User: The target is glutamyl-tRNA amidotransferase from the Parcubacteria group.

Target sequence: MSLQKNIEKDLQTALKDKHQGKLNTLRLLKSALHNKNIELKSKEELSDDQVIAIIRQEVKRRRDSIEAFQQGNRPELAEKEQREMDILSIYLPAMISEDALENIIDQVIAAGYDNFGQVMKEVMSRTEGKADGKTVQQLVKAKLST

Starting minibinder: MSDEEAERAVLLFAAKNRGQIVYLLRRGMPPEAIAEYLAKKLLELLGEGSSRLYNLFRSDFKRIIEEIEERLQRQ

Computed backbone of the complex, before any changes:
Amino acid sequence: MSLQKNIEKDLQTALKDKHQGKLNTLRLLKSALHNKNIELKSKEELSDDQVIAIIRQEVKRRRDSIEAFQQGNRPELAEKEQREMDILSIYLPAMISEDALENIIDQVIAAGYDNFGQVMKEVMSRTEGKADGKTVQQLVKAKLST
Amino acid sequence: MSDEEAERAVLLFAAKNRGQIVYLLRRGMPPEAIAEYLAKKLLELLGEGSSRLYNLFRSDFKRIIEEIEERLQRQ
């Protein structure tokens, strides 16, 4: 079952269970996915990668807001954002360990990819969305500057 | 940094972060608090620590954010 269909199923479950916080969060996510379909001028189901990208954007938005509410001494608002972020994060793939990522980077370099762009492209391909691009960039830069 | 350069930096940063400003306003954060947050973020980005620039940034951000808030209320 596609990630988008799983989200829709969970939205219906949250409605049936009267889980208001989860329902509100998933309705906002469904709206963001719908807006992406409009942007693409497509009624076809979004790919799992497209859905993941949108979820990461929504998570980042909430992470930044938690920081802002904490600085503004609004911890109740920060807690609400944290709960929404936790709900959204369920749909993200488990992140690869730093040790496993370093091994993949070493394998890519050993395979003959030797410039930053080539290494980044191949590492991101092999990690299949399970590695944070900023983390990969930092590690690749470190490995290639030696 | 001149006052003119500071105003331009604030305008560019606010434009880049308009989506976050609208989001924070809708989640209940008042314009003054958002302005303080963005002023600190802009100072950090620029590597600056001046209280003059902080106050200038905060004031300019607050004005822009209040204009955004006003437009949201008309809708």

All structures and binding outcomes here are computed predictions, not experimental measurements.

What does the swap p.Tyr23Ile do in the binder's first helix?

Model: This mutant is expected to be a far weaker binder than the starting design. Tyr23 rests against the target's Arg61, Ser65 and Glu81 and forms a hydrogen bond to that glutamate. Isoleucine yields no reliable bound structure, plausibly because it has neither a flat ring nor a polar group. Tyrosine stays.

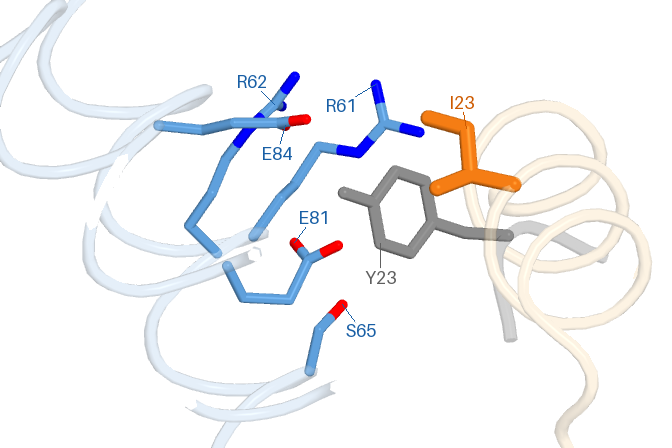
The p.Tyr23Ile swap, with the old side chain gray, the new one orange, and target residues including Arg61, Ser65 and Glu81 blue. Here and below, any dashes link polar atoms that lie close in one sampled model; the text counts only contacts that most of the models share.

User: What about p.Leu24Ile, next door?

Model: It comes out about level in the prediction with the starting design, which remains the incumbent. Leu24 lies against the target's Ser65, Ala68 and Phe69. Isoleucine loses Ala68 but keeps the other contacts, so a differently branched hydrophobic side chain seems adequate here.

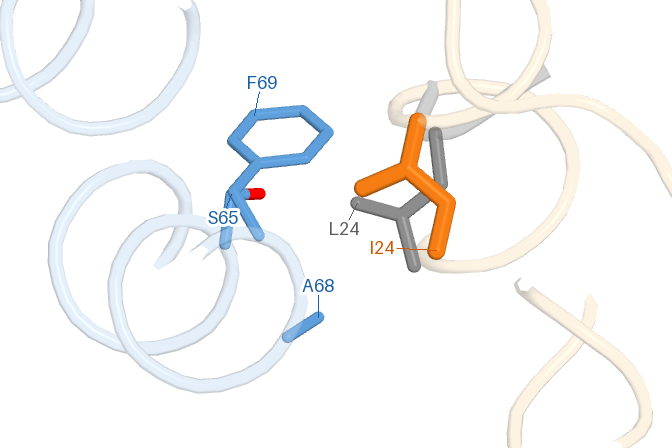
The p.Leu24Ile swap beside target Ser65, Ala68 and Phe69.

User: And p.Glu66Lys, in the third helix?

Model: The prediction is essentially unchanged, and the swap is not kept. Neither side chain has a lasting contact with the target, which may be why reversing the charge matters so little.

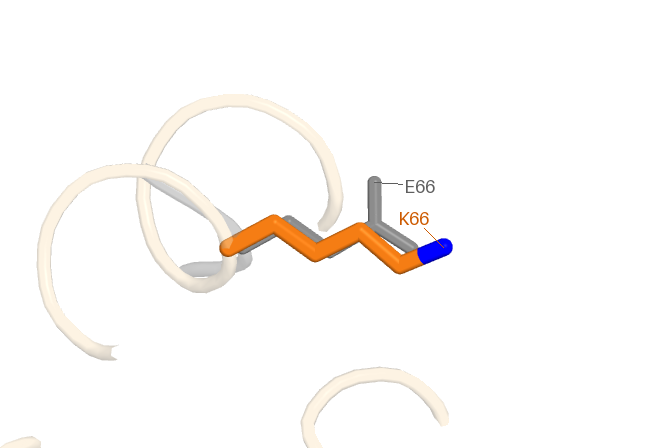
The p.Glu66Lys swap, with no target residue near enough to draw.

User: How does p.Tyr23Met fare?

Model: It comes out far behind the incumbent in the prediction. The model cannot settle on how this mutant docks. Methionine is flexible and hydrophobic, but it probably replaces neither tyrosine's ring against target Arg61 nor its hydrogen bond to target Glu81.

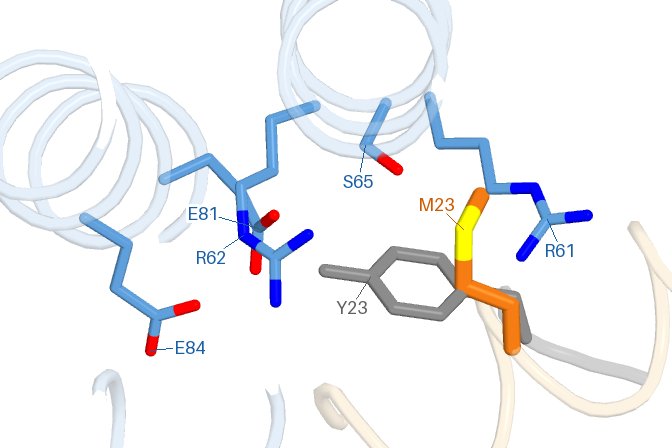
Target Arg61, Ser65 and Glu81 around p.Tyr23Met.

User: What happens with p.Arg27Tyr, at the end of the first helix?

Model: A much weaker binder is expected, so arginine stays. Arg27 leans on the target's Phe69 and forms salt bridges with its Glu81 and Glu84, despite the nearby positive charges of target Arg62 and Lys80. Tyrosine gives no dependable complex, suggesting that pairing with the glutamates outweighs any relief from repulsion.

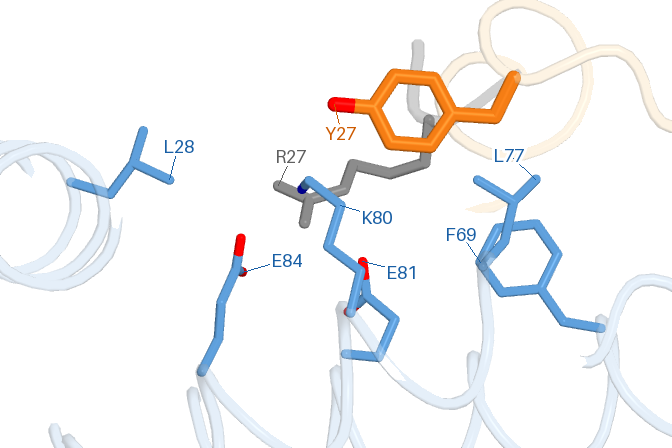
The p.Arg27Tyr swap near target Phe69, Lys80, Glu81 and Glu84.

User: What about the pair p.Tyr23Glu/p.Leu24Met?

Model: This mutant falls far behind in the prediction and is dropped. Its placement on the target is uncertain. Glutamate removes the ring and would put a negative charge near target Glu81, while methionine could alter the fit against target Ala68 and Phe69. Their effects cannot be separated.

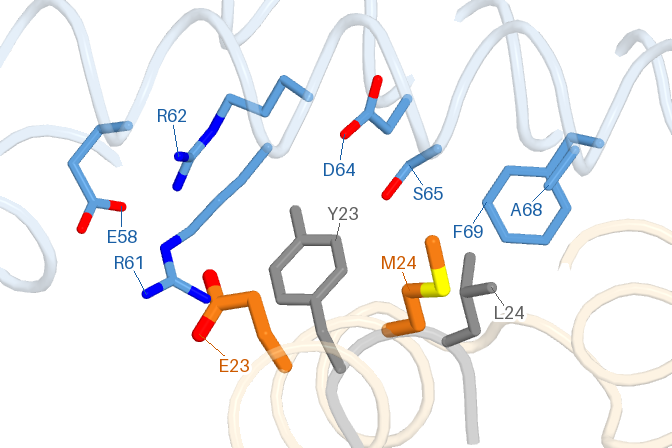
The p.Tyr23Glu/p.Leu24Met swaps with target Arg61, Ser65, Ala68 and Phe69.

User: And p.Tyr23His?

Model: It is expected to be a stronger binder and becomes the incumbent. Histidine keeps tyrosine's contact with target Arg61 and its hydrogen bond to target Glu81, and adds a hydrogen bond to target Ser65. The binder's Gln20 also gains hydrogen bonds to Ser65 and the Arg61 backbone, while its Arg27 is no longer close to target Lys80. A smaller ring with two nitrogens may let this polar network fit together better.

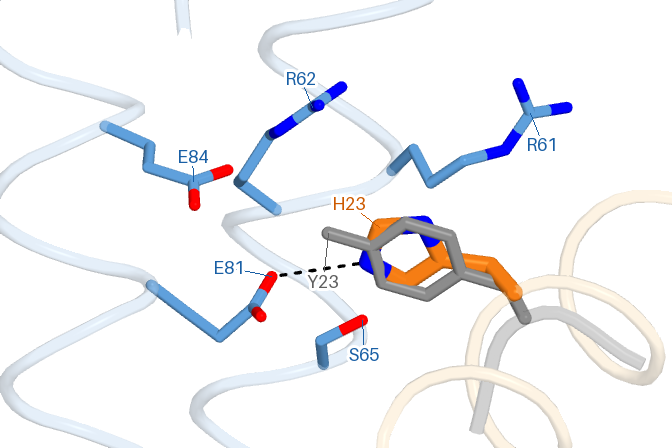
The p.Tyr23His swap among target Arg61, Ser65 and Glu81.

User: What does p.Gln20Arg/p.Met29Val do?

Model: The prediction puts it far behind the His23 incumbent. Gln20, in the first helix, has those new hydrogen bonds and touches target Asp64; Met29, in the following loop, covers target Ala68 and Phe69. No trustworthy arrangement emerges for the mutant. Arginine might be repelled by target Arg61, and valine might be too short, but either swap or both could be responsible.

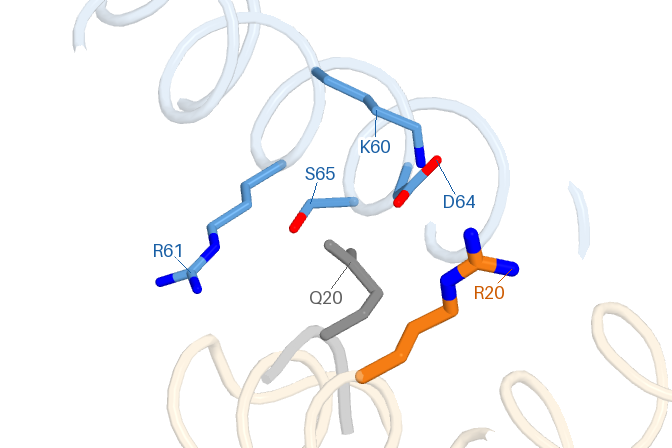
The p.Gln20Arg swap with target Lys60, Arg61, Asp64 and Ser65.

User: How about p.His23Arg?

Model: This is expected to be a far weaker binder, so histidine stays. His23 hydrogen-bonds to target Ser65 and Glu81, whereas the arginine mutant cannot be placed reliably. Arginine could in principle pair with the glutamate, but its length and charge may suit a site beside target Arg61 and Arg62 poorly.

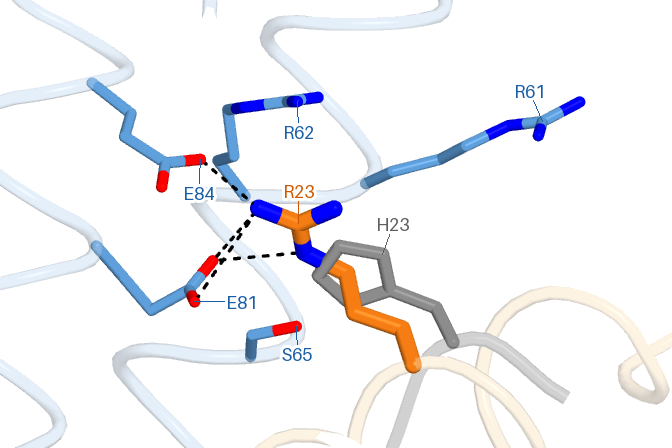
Target Arg61, Arg62, Ser65 and Glu81 around p.His23Arg.

User: What comes of p.Met29Leu/p.Asn55Arg?

Model: It comes out ahead in the prediction, and both swaps join His23 in the incumbent. Leucine in the loop covers target Ala68 and Phe69, as methionine does. Binder position 55, in the third helix, has no persistent target contact before or after. The contacts do not explain the gain, and neither swap can be credited alone.

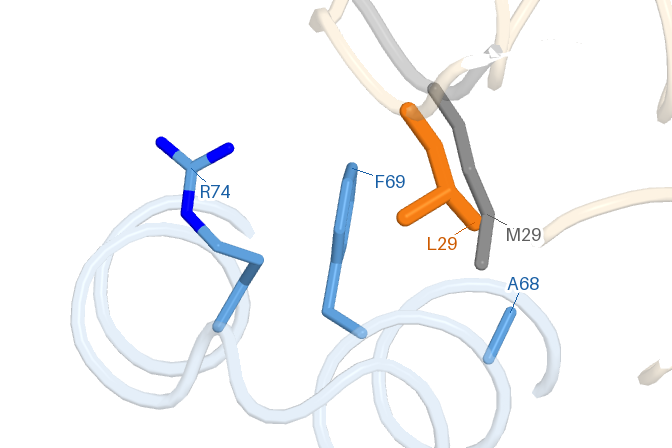
The p.Met29Leu swap beside target Ala68, Phe69 and Arg74.

User: And p.Gly19Met/p.Glu36Leu, in the first and second helices?

Model: The predicted result is roughly a tie, so the incumbent stands. With either set of residues, position 19 only grazes target Arg61 and position 36 only grazes target Gln71. The added hydrophobic bulk apparently finds little to cover.

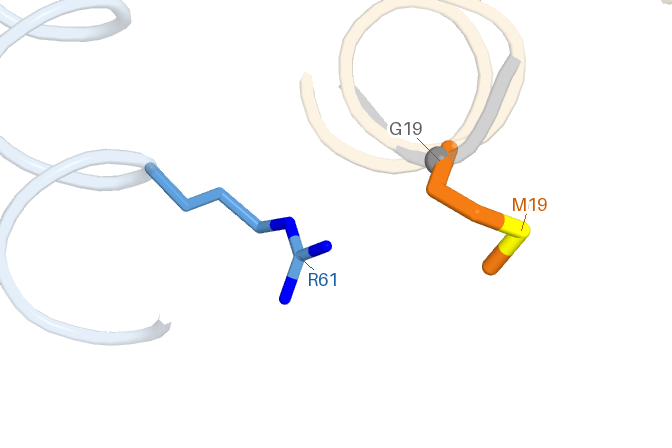
The p.Gly19Met swap near target Arg61.

User: What about p.Arg27Tyr/p.Lys41Tyr?

Model: A far weaker binder is expected, and neither swap is kept. The mutant has no convincing docked structure, and it removes the charges behind the salt bridges from Arg27 to target Glu81 and Glu84 and from Lys41, in the second helix, to target Glu67. Since p.Arg27Tyr is very damaging alone in the starting design, the cost of changing Lys41 is unclear.

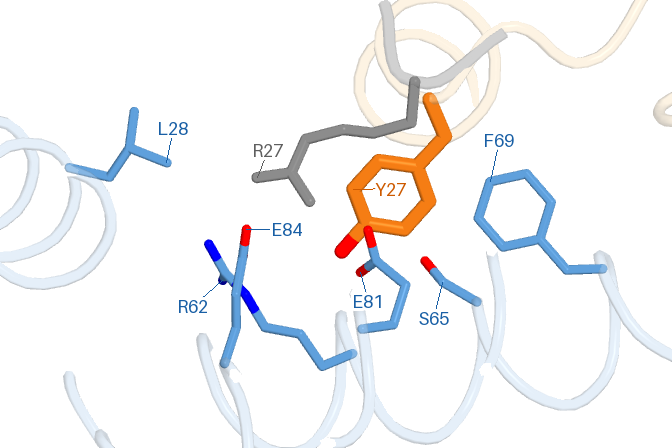
The p.Arg27Tyr swap, laid onto the earlier design's pose, with target Phe69, Glu81 and Glu84.

User: How does p.Tyr37Trp do in the second helix?

Model: This mutant comes out ahead in the prediction and takes over as the incumbent. Tyr37 lies along the target's Glu67, Ala68 and Gln71, with hydrogen bonds to Glu67 and the backbone of target Asp64. Tryptophan gives up the backbone bond but keeps the rest and now sits against Asp64 too. Its larger ring probably covers more of the target helix while still offering a hydrogen-bond donor.

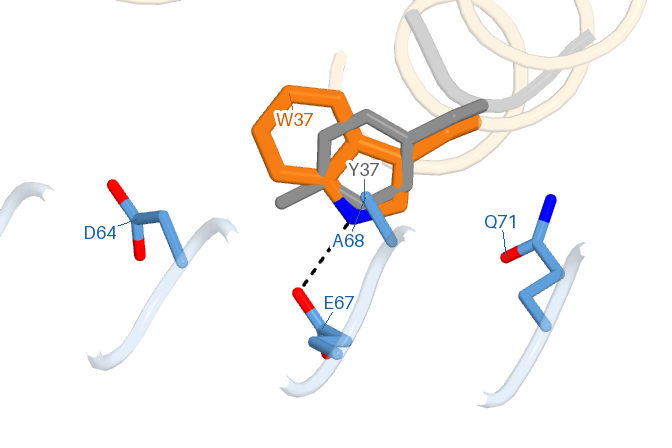
The p.Tyr37Trp swap with target Asp64, Glu67, Ala68 and Gln71.

User: And its neighbor, p.Glu36Asn?

Model: Predicted binding hardly moves, and Glu36 stays. In the mutant, its faint contact with target Gln71 disappears, and the binder's Lys40 stops resting on that residue as well. Neither contact appears to contribute much.

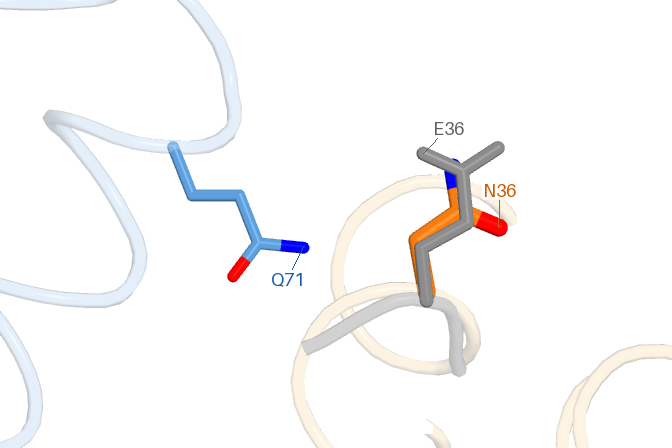
The p.Glu36Asn swap near target Gln71.

User: What does p.Leu29Val do in the loop?

Model: It is expected to be a much weaker binder than the incumbent. Leu29 reaches target Ala68 and Phe69, but with valine the model finds no secure placement. Valine is shorter and branches right beside the backbone, so it may miss that patch or strain the loop. This suggests that valine could also account for the earlier p.Gln20Arg/p.Met29Val result, without clearing the arginine.

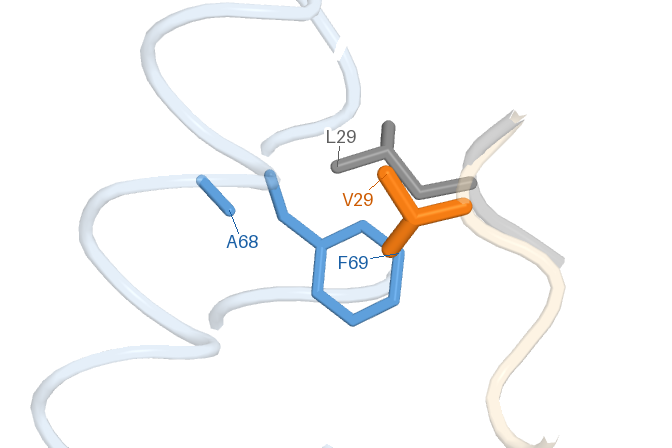
Target Ala68 and Phe69 beside p.Leu29Val.

User: How about p.Leu29Ile/p.Trp37Lys?

Model: The pair lands far behind in the prediction and is discarded. Both original residues touch target Ala68, and the mutant's binding geometry is unresolved. Isoleucine shares valine's early branch, while lysine lacks the broad ring that lies along the target from Asp64 to Gln71. Either could contribute to the loss.

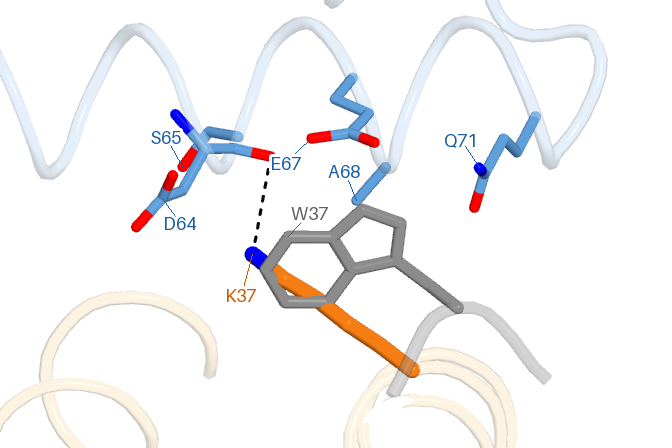
The p.Trp37Lys swap with target Asp64, Glu67, Ala68 and Gln71.

User: What happens with p.Lys40Asn, in the second helix?

Model: It comes out about even with the incumbent in the prediction, so lysine stays. Lys40 rests on target Gln71, which the shorter asparagine merely brushes. That fits a contact of little importance.

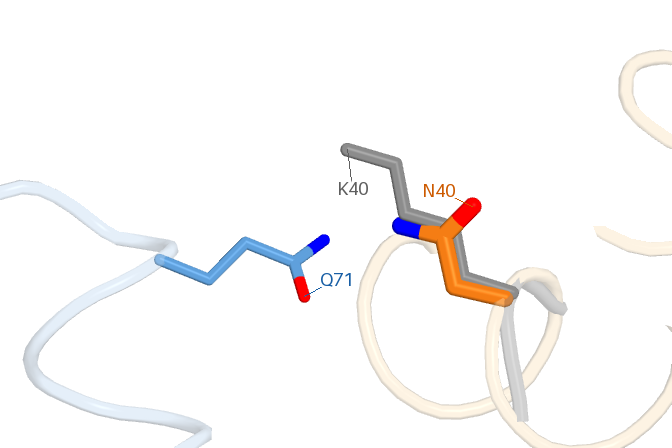
The p.Lys40Asn swap beside target Gln71.

User: And p.Lys40Arg?

Model: No real change in binding is expected, and the incumbent holds. Arginine preserves the positive charge but has only a glancing contact with target Gln71. Neither length nor charge seems decisive among the residues tried here.

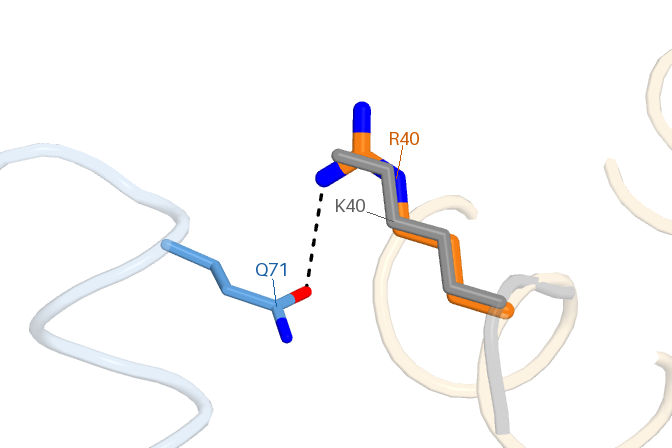
The p.Lys40Arg swap beside target Gln71.

User: Which design is best overall?

Model: The incumbent carrying p.Tyr23His/p.Met29Leu/p.Tyr37Trp/p.Asn55Arg. It is expected to be a far stronger binder than the starting design, and its interface is modelled with confidence.

Final sequence: MSDEEAERAVLLFAAKNRGQIVHLLRRGLPPEAIAEWLAKKLLELLGEGSSRLYRLFRSDFKRIIEEIEERLQRQ

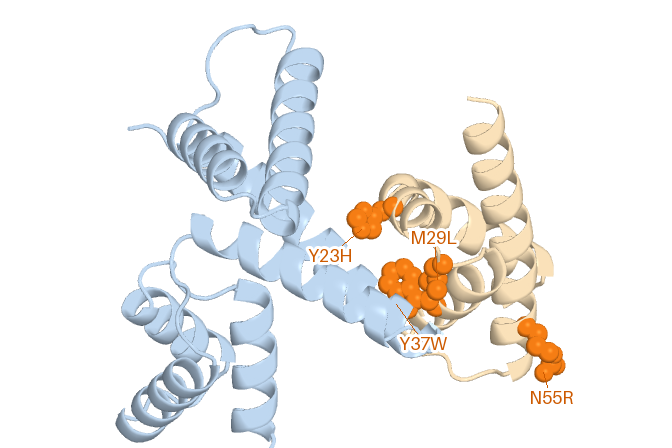
The whole final complex, with the target pale blue, the binder pale orange, and side chains that differ from the start as orange spheres.

User: What does this target want from a binder?

Model: The predictions favor hydrophobic cover over the target's Ala68 and Phe69, flanked by matched polar groups. On the binder, that means leucine or isoleucine at 24 and leucine at 29, where methionine also fits and leucine's advantage is seen only together with Arg55. At 37 they favor a broad ring that can donate a hydrogen bond to target Glu67, with tryptophan ahead of tyrosine.

At binder position 23 they favor a ring that can hydrogen-bond, preferably histidine, working alongside Gln20 around the target's Arg61, Ser65 and Glu81. Arg27 supplies the positive charge for target Glu81 and Glu84, and Lys41 pairs with target Glu67, although neither Lys41 nor Gln20 is changed on its own.

The predictions argue against isoleucine, methionine or arginine at 23, tyrosine at 27 and valine at 29. Glutamate at 23, isoleucine at 29 and lysine at 37 are also suspect, but only from paired swaps. The changes tried at binder positions 19, 36, 40 and 66, at the edge of the interface or away from it, make little predicted difference.